Antibody mutations against the CBM2 domain of endoglucanase A

The target is the CBM2 domain of Clostridium longisporum endoglucanase A: TTTPTDNEKISITSKINDWGGAYQADFTLKNNTSSDINNWSFKIKKNDIVFTNYWDVKITEENGYYVVTPQAWKTTILANSSIVISIQGTGKVISNFEYKFD

Starting antibody Fv, numbered sequentially along each chain: VH: QVQLVESGGGVVRPGRSLRLSCAASGFTLSDYWMNWVRQAPGKGLEWVAYIGFLGNLKYYRDSVKGRFTISRDDSKNTLYLQMNSLRTEDTAVYYCARLHQKIYDGGDEHDAKDVWGLGTTVTVSS VL: DIVMTQSPLSLSVTPGEPASISCRSSQSDVSKYGSIYVDWYLQKPGHSPQLLIYLTSNRASGVPDRFSGSGSGTEYTLKISRVEAEDVGVYYCMQWVLSSLTFGQGTKLEIK

A model of the two together, with the target as the first chain:
């Protein structure tokens, strides 16, 4: 099966630095529309992923997913622009995160 | 060829400031986390700071936190270290370094070989 | 913060003989930092450091196979099976975890 993307308004890519005991994943959220997006959210399939530190977001768990939502200062992705979210984790690095949108 | 060239070192009195620059060539700086590592005369290597992709996260050794600022200007392919409130114990050769790191970029795995500059000397004398 | 302790700090070796350098990390909490690895660097006299071993046991490109690394948890070892004159310099272990990166104090290797 192909990429699960189900929300053409926001696309997500990741870049990970794995230093061999922990890693940092930088997620780029691109607003593909001509209008600002406010109060975005997305989910990452939990699998065996353990997140330890994260910035500008809140992370909760729901039905086998991590739910990532913005802190008050990070709620807006301007039209045709991107933001970057940084999350640190431990354990096995998953090179292709599985994302889900509501 | 892959190269890092440091500049901006010099002799200063305690309490003064210096700004180090590190020009990268042969690779795209924005693809990597970057480091400053220093070595006092006759002493071992000491990590100073590193900076993540896009400069959004910066990390420092405790003894320089609040005094030093690492930054990057990816449009100039250049790394910086702003050193304020210098102390005699900051005297060292300062290396710009891309340390070994494993990068996953859109699912593609990449092991980056280390790259070091030749260093620039900072002397803080009372 | 993590402290990396090397032993010995100085080593004098007859050419052709083996050498072994130990590195002990103050950090053992795998659940906080995941798997723990150590890299090894060599700084030859008058030169910048260069990587020898990454992720505990992998030789960097161009590093002779007489160099090997091993270890886990808090204890790591660099071995040189037969020391050559070109091996002189200072060897450093290094650990990069989360917001911290630390070098050991260094081990100076000399030819007897």

All structures and binding effects here are computed predictions, not measurements.

1. The first round changes L to Y at light position 98, in CDR-L3, where leucine rests against target A22 and Q88. A note on this mutation: predicted binding goes down sharply, so the starting design stays. No reliable bound structure emerges to explain why.

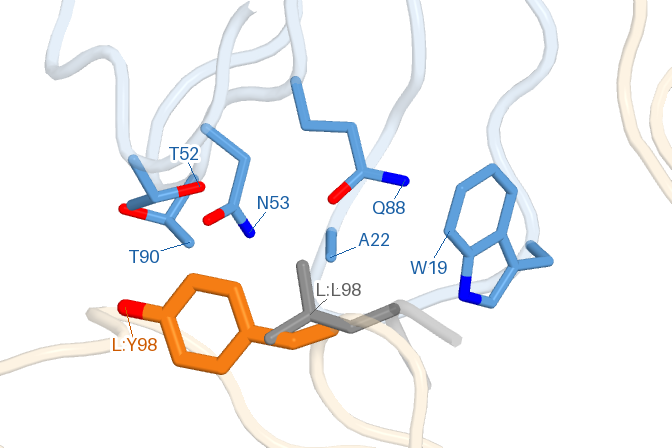
L to Y at light position 98 near target A22 and Q88, with the old side chain gray, the new one orange and target residues blue. Only one of the repeated predictions is pictured each time, with dashes for its possible hydrogen bonds; a bond that most other predictions lack is treated as absent in the text.

2. This round changes F to L at heavy position 53, Q to L at heavy 101 and G to H at heavy 107. Heavy F53 covers target K15, I16, N17 and D26, heavy Q101 meets target N17, and heavy G107 grazes target S95 and N96. The variant's predicted affinity sinks far below the starting design's. With no trustworthy pose and three mutations together, the cause stays open.

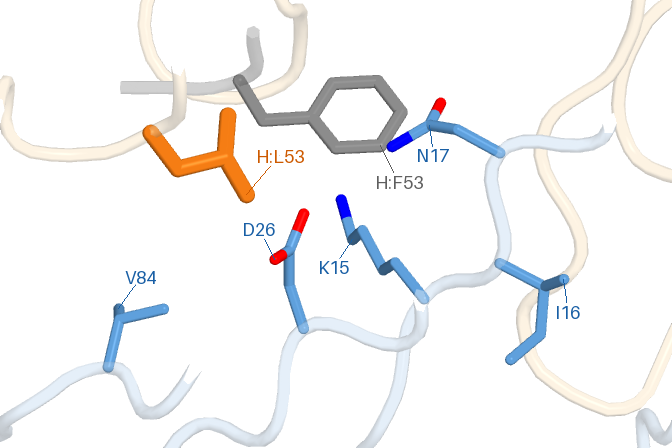
F to L at heavy position 53, near target K15, I16, N17 and D26.

3. Next come H to R at heavy position 100, G to N at heavy 106 and L to Y at light 98. In CDR-H3, H100 has no stable contact, while G106 hydrogen-bonds backbone to backbone with target S14. Light L98 touches target A22 and Q88. If these mutations were made, binding would be expected to improve, and all three carry forward. Heavy R100 hydrogen-bonds to the backbone of target W19, heavy N106 touches target T13 and adds a second bond to S14, and light Y98 meets target Q88. Since the tyrosine fares badly alone, the heavy mutations plausibly supply the gain, though neither is isolated.

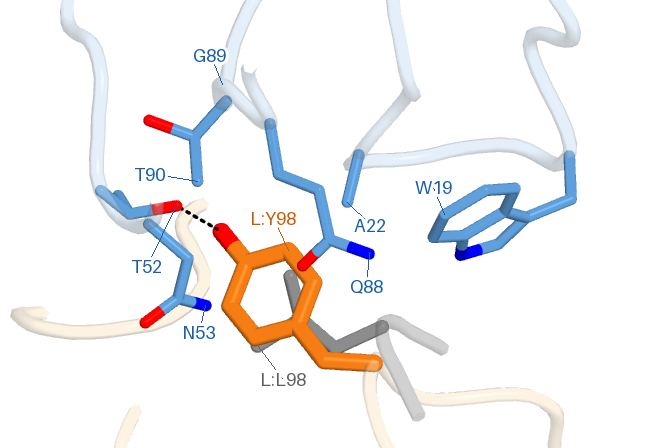
L to Y at light position 98, near target A22, Q88 and T90.

4. This round changes L to W at heavy position 57, D to L at heavy 108 and V to F at light 97. Heavy L57 brushes target Q24, W55 and S86, heavy D108 has no lasting contact, and light V97 grazes target W19. The variant is predicted to preserve affinity and is not kept. Heavy W57 sits more firmly on the same patch and hydrogen-bonds to target S86, while the other two add no contacts. Heavy N106 loses its second bond to target S14, perhaps offsetting that gain.

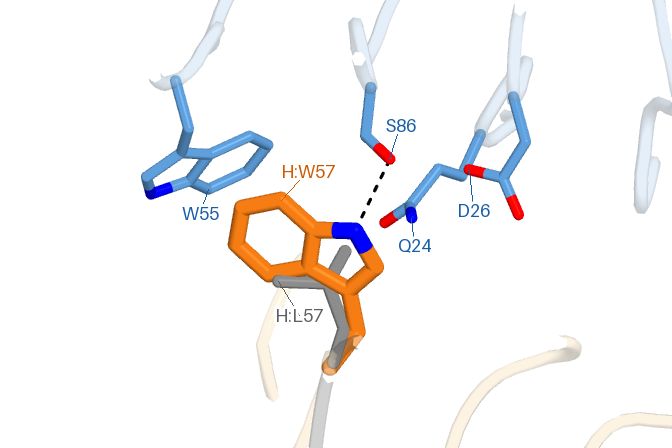
L to W at heavy position 57, near target Q24, W55 and S86.

5. N to Y at heavy position 106 replaces the residue that touches target T13 and bonds twice to S14. Here's the takeaway: modelled binding deteriorates severely. The tyrosine reaches target T2 and the backbone of T3, and both S14 bonds vanish. Its bulk probably pulls this part of CDR-H3 off the target strand.

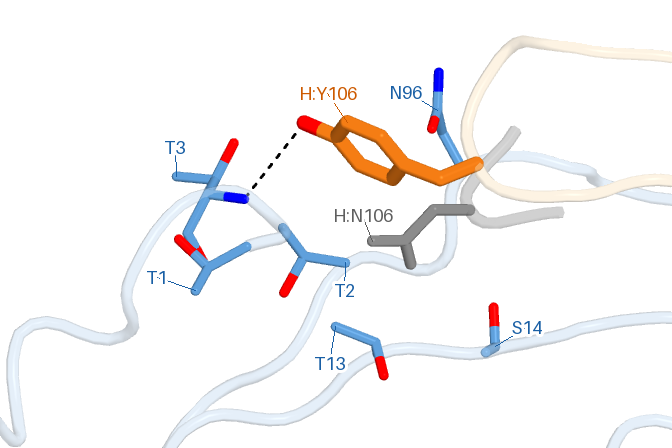
N to Y at heavy position 106, near target T2, T3, T13 and S14.

6. This round changes K to F at heavy position 102, A to D at light 60 and Y to L at light 98. Heavy K102 pairs backbones with target D18, light A60 has no regular partner, and light Y98 touches target Q88. For this trio, predicted binding stays put, and nothing carries forward. Heavy F102 keeps the backbone bond and leans on target D18, light D60 stays unengaged, and light L98 contacts target W19, A22 and Q88. Tyrosine therefore seems dispensable at light 98.

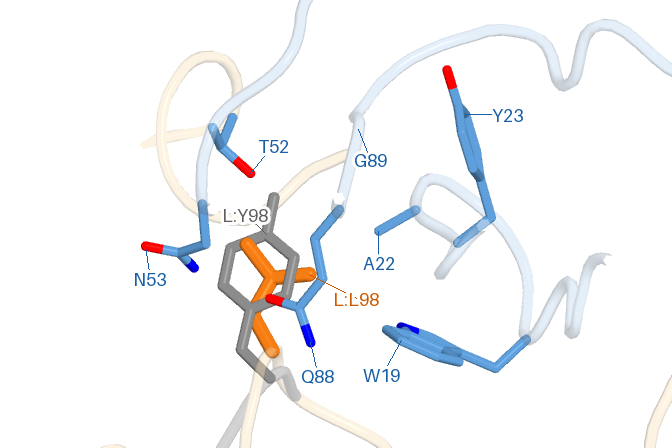
Y to L at light position 98, near target W19, A22 and Q88.

7. Next are W to Y at heavy position 33, N to H at heavy 106 and V to F at light 97. Heavy W33, in CDR-H1, lies against target N17, W19 and Q24, heavy N106 holds target T13 and S14, and light V97 skims target W19. Affinity is predicted to fall far below the best design so far. Heavy Y33 gains a hydrogen bond to target Q24 but loses W19, heavy H106 loses both bonds to target S14, and light F97 remains peripheral. Round 5 makes position 106 a suspect, but the smaller ring at 33 may also contribute.

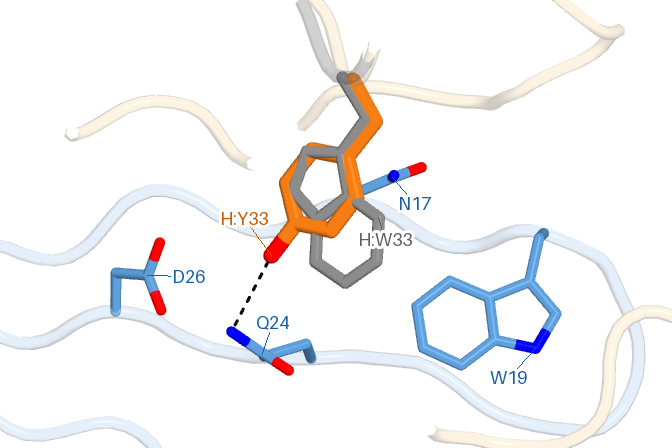
W to Y at heavy position 33, near target N17, W19 and Q24.

8. D to N at heavy position 105 neutralizes a side chain resting on target K15. With this mutation, binding would be expected to remain about the same, so aspartate stays. Asparagine keeps the contact, suggesting that charge matters little here.

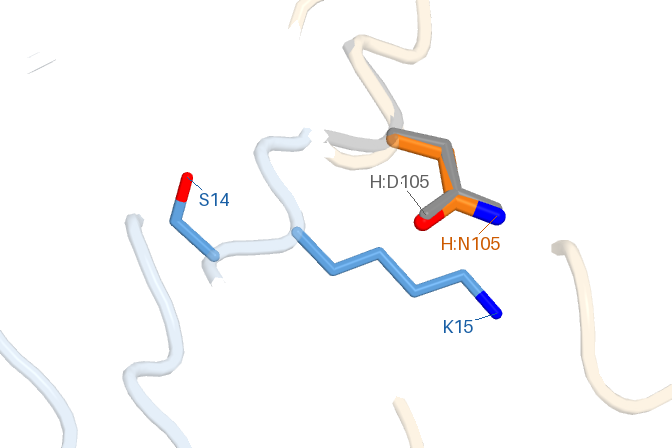
D to N at heavy position 105, near target S14 and K15.

9. Q to S at heavy position 101 shortens a CDR-H3 side chain lying against target N17. This variant is predicted to enhance affinity and becomes the best design so far. Serine hydrogen-bonds to target N17, although heavy L54 loses contact with target V84. The short hydroxyl side chain probably fits this spot better than a long amide.

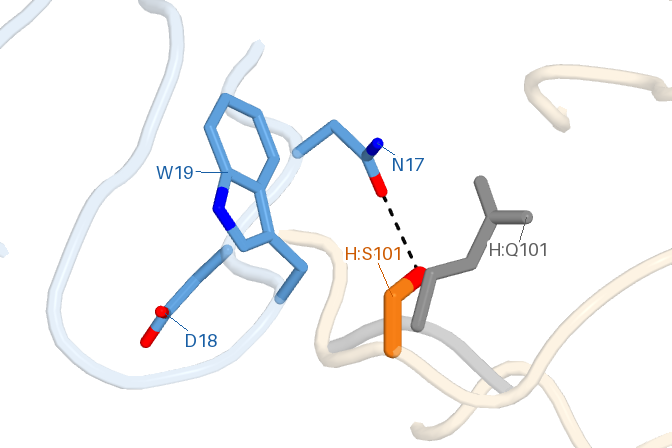
Q to S at heavy position 101, near target N17, D18 and W19.

10. S to N at heavy position 101 replaces that serine bonded to target N17. The takeaway is that predicted binding deteriorates, so serine stays. Asparagine touches target N17, D18 and W19 without the hydrogen bond, and heavy R100 loses its bond to target W19. The larger group may crowd the loop, so touching more residues need not help.

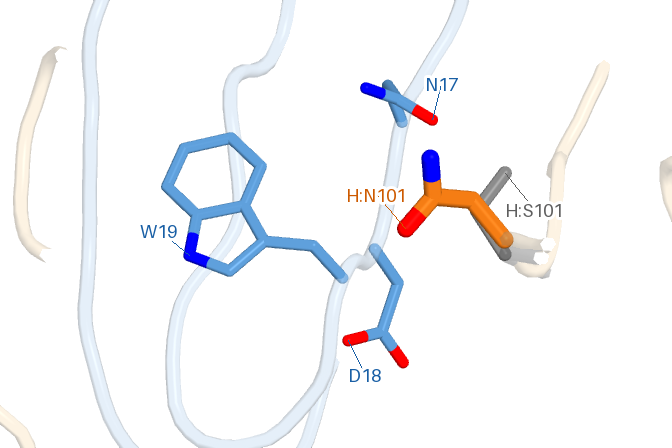
S to N at heavy position 101, near target N17, D18 and W19.

11. This round changes R to V at heavy position 100, N to T at heavy 106 and G to Q at heavy 107. The arginine bonds to target W19, the asparagine engages target T13 and S14, and the glycine brushes target S95 and N96. For this combination, computed binding goes down steeply. Heavy V100 and Q107 find no stable partners, heavy T106 touches only target T1, and heavy W33 loses target W19. Losing both backbone anchors is a likely cause, though the mutations cannot be separated.

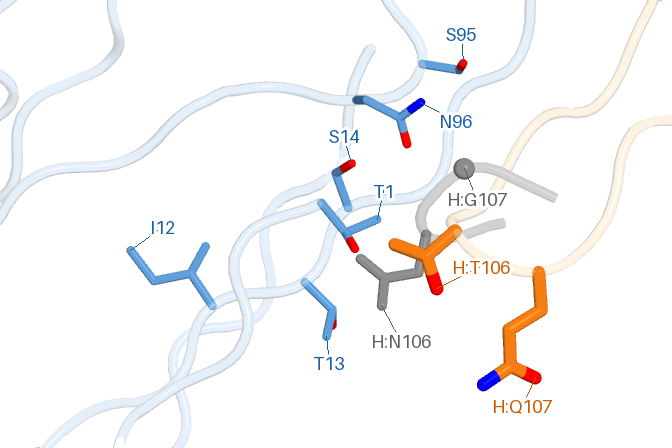
N to T at heavy position 106 and G to Q at heavy 107, near target T1, T13, S14, S95 and N96.

12. F to D at heavy position 53 replaces the CDR-H2 ring covering target K15, I16 and N17. The variant's modelled affinity sinks far below the best design so far. Aspartate forms a salt bridge with target K15, but heavy D31 loses its own, and the new charge sits near target D26. Repulsion and lost ring packing probably explain the drop.

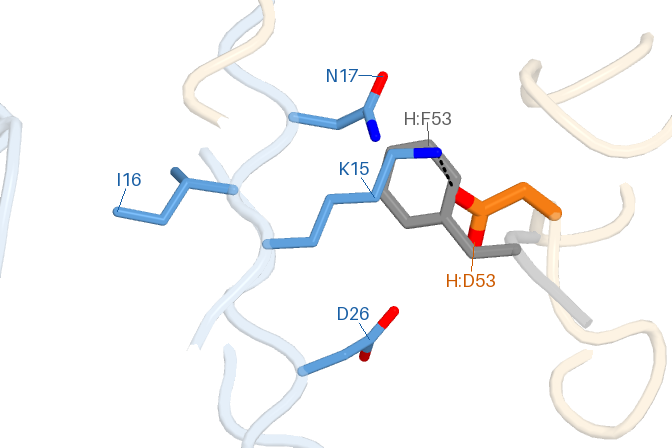
F to D at heavy position 53, near target K15, I16, N17 and D26.

13. Y to F at light position 37 removes the hydroxyl from a CDR-L1 ring lying on target G20 and G21. If it were made, predicted binding would be essentially untouched, so tyrosine stays. Phenylalanine covers the same glycines, suggesting that the ring does the work.

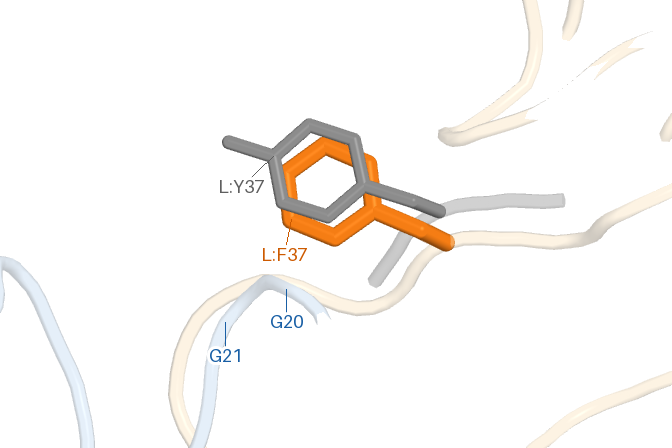
Y to F at light position 37, near target G20 and G21.

14. W to F at light position 96 shrinks a CDR-L3 ring that contacts target W19. The variant is computed to be affinity-preserving and is not adopted. Phenylalanine keeps that contact, so the full indole seems unnecessary.

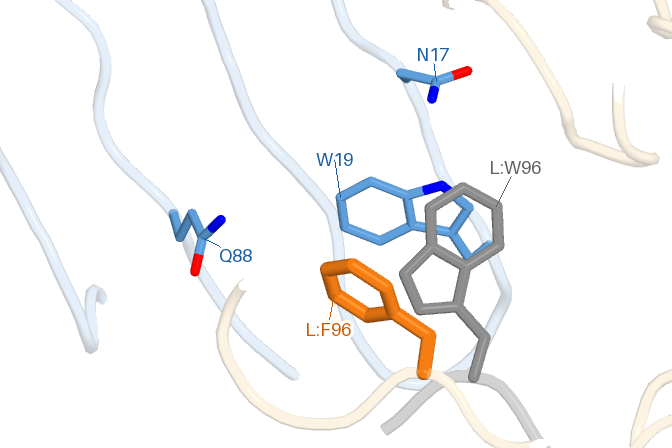
W to F at light position 96, near target N17, W19 and Q88.

15. W to R at light position 96 swaps the same ring on target W19 for a charged side chain. Here's the takeaway: predicted binding improves slightly, and arginine is kept. It still lies against target W19, and light S35 gains a backbone-to-backbone bond with target G21. A cation-pi interaction with the target's ring is one possible reason.

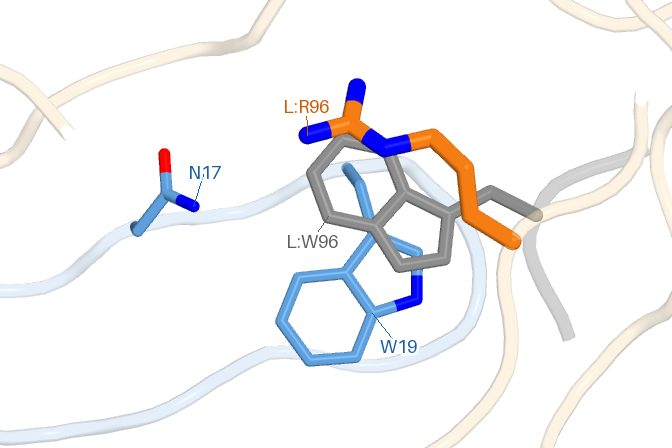
W to R at light position 96, near target N17 and W19.

The best design overall carries heavy R100, S101 and N106 with light R96 and Y98. It has a confidently modelled interface and is predicted to bind far better than the start.

Final sequence: VH: QVQLVESGGGVVRPGRSLRLSCAASGFTLSDYWMNWVRQAPGKGLEWVAYIGFLGNLKYYRDSVKGRFTISRDDSKNTLYLQMNSLRTEDTAVYYCARLRSKIYDNGDEHDAKDVWGLGTTVTVSS VL: DIVMTQSPLSLSVTPGEPASISCRSSQSDVSKYGSIYVDWYLQKPGHSPQLLIYLTSNRASGVPDRFSGSGSGTEYTLKISRVEAEDVGVYYCMQRVYSSLTFGQGTKLEIK

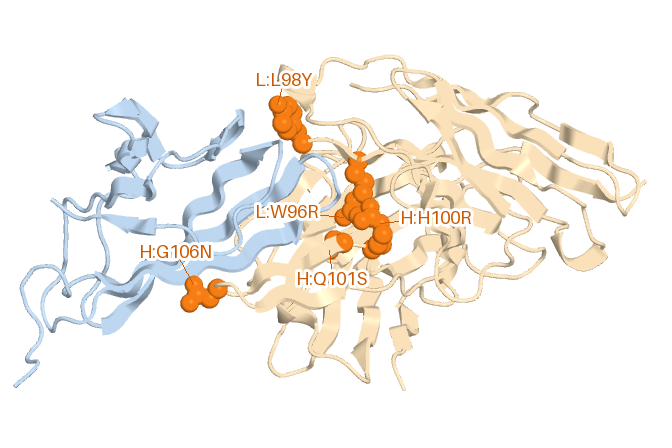
The whole final complex, with the target pale blue, the binder pale orange and side chains that differ from the start as orange spheres.

The predictions favor a CDR-H3 that follows the target backbone, with heavy 102, 104 and 106 hydrogen-bonded to target D18, I16 and S14, respectively. They prefer a small serine at heavy 101 for target N17, and support arginine at heavy 100 and asparagine at heavy 106, although those two arrive together. Around that loop, they favor keeping aromatic rings at heavy 33, heavy 53 and light 37. Light 96 needs a side chain that can lie on target W19, with arginine slightly ahead. Light 98 appears to accept leucine or tyrosine, but tyrosine only in the company of the heavy mutations. The predictions argue against bulky rings at heavy 106, amides at heavy 101 and a negative charge at heavy 53 beside target D26.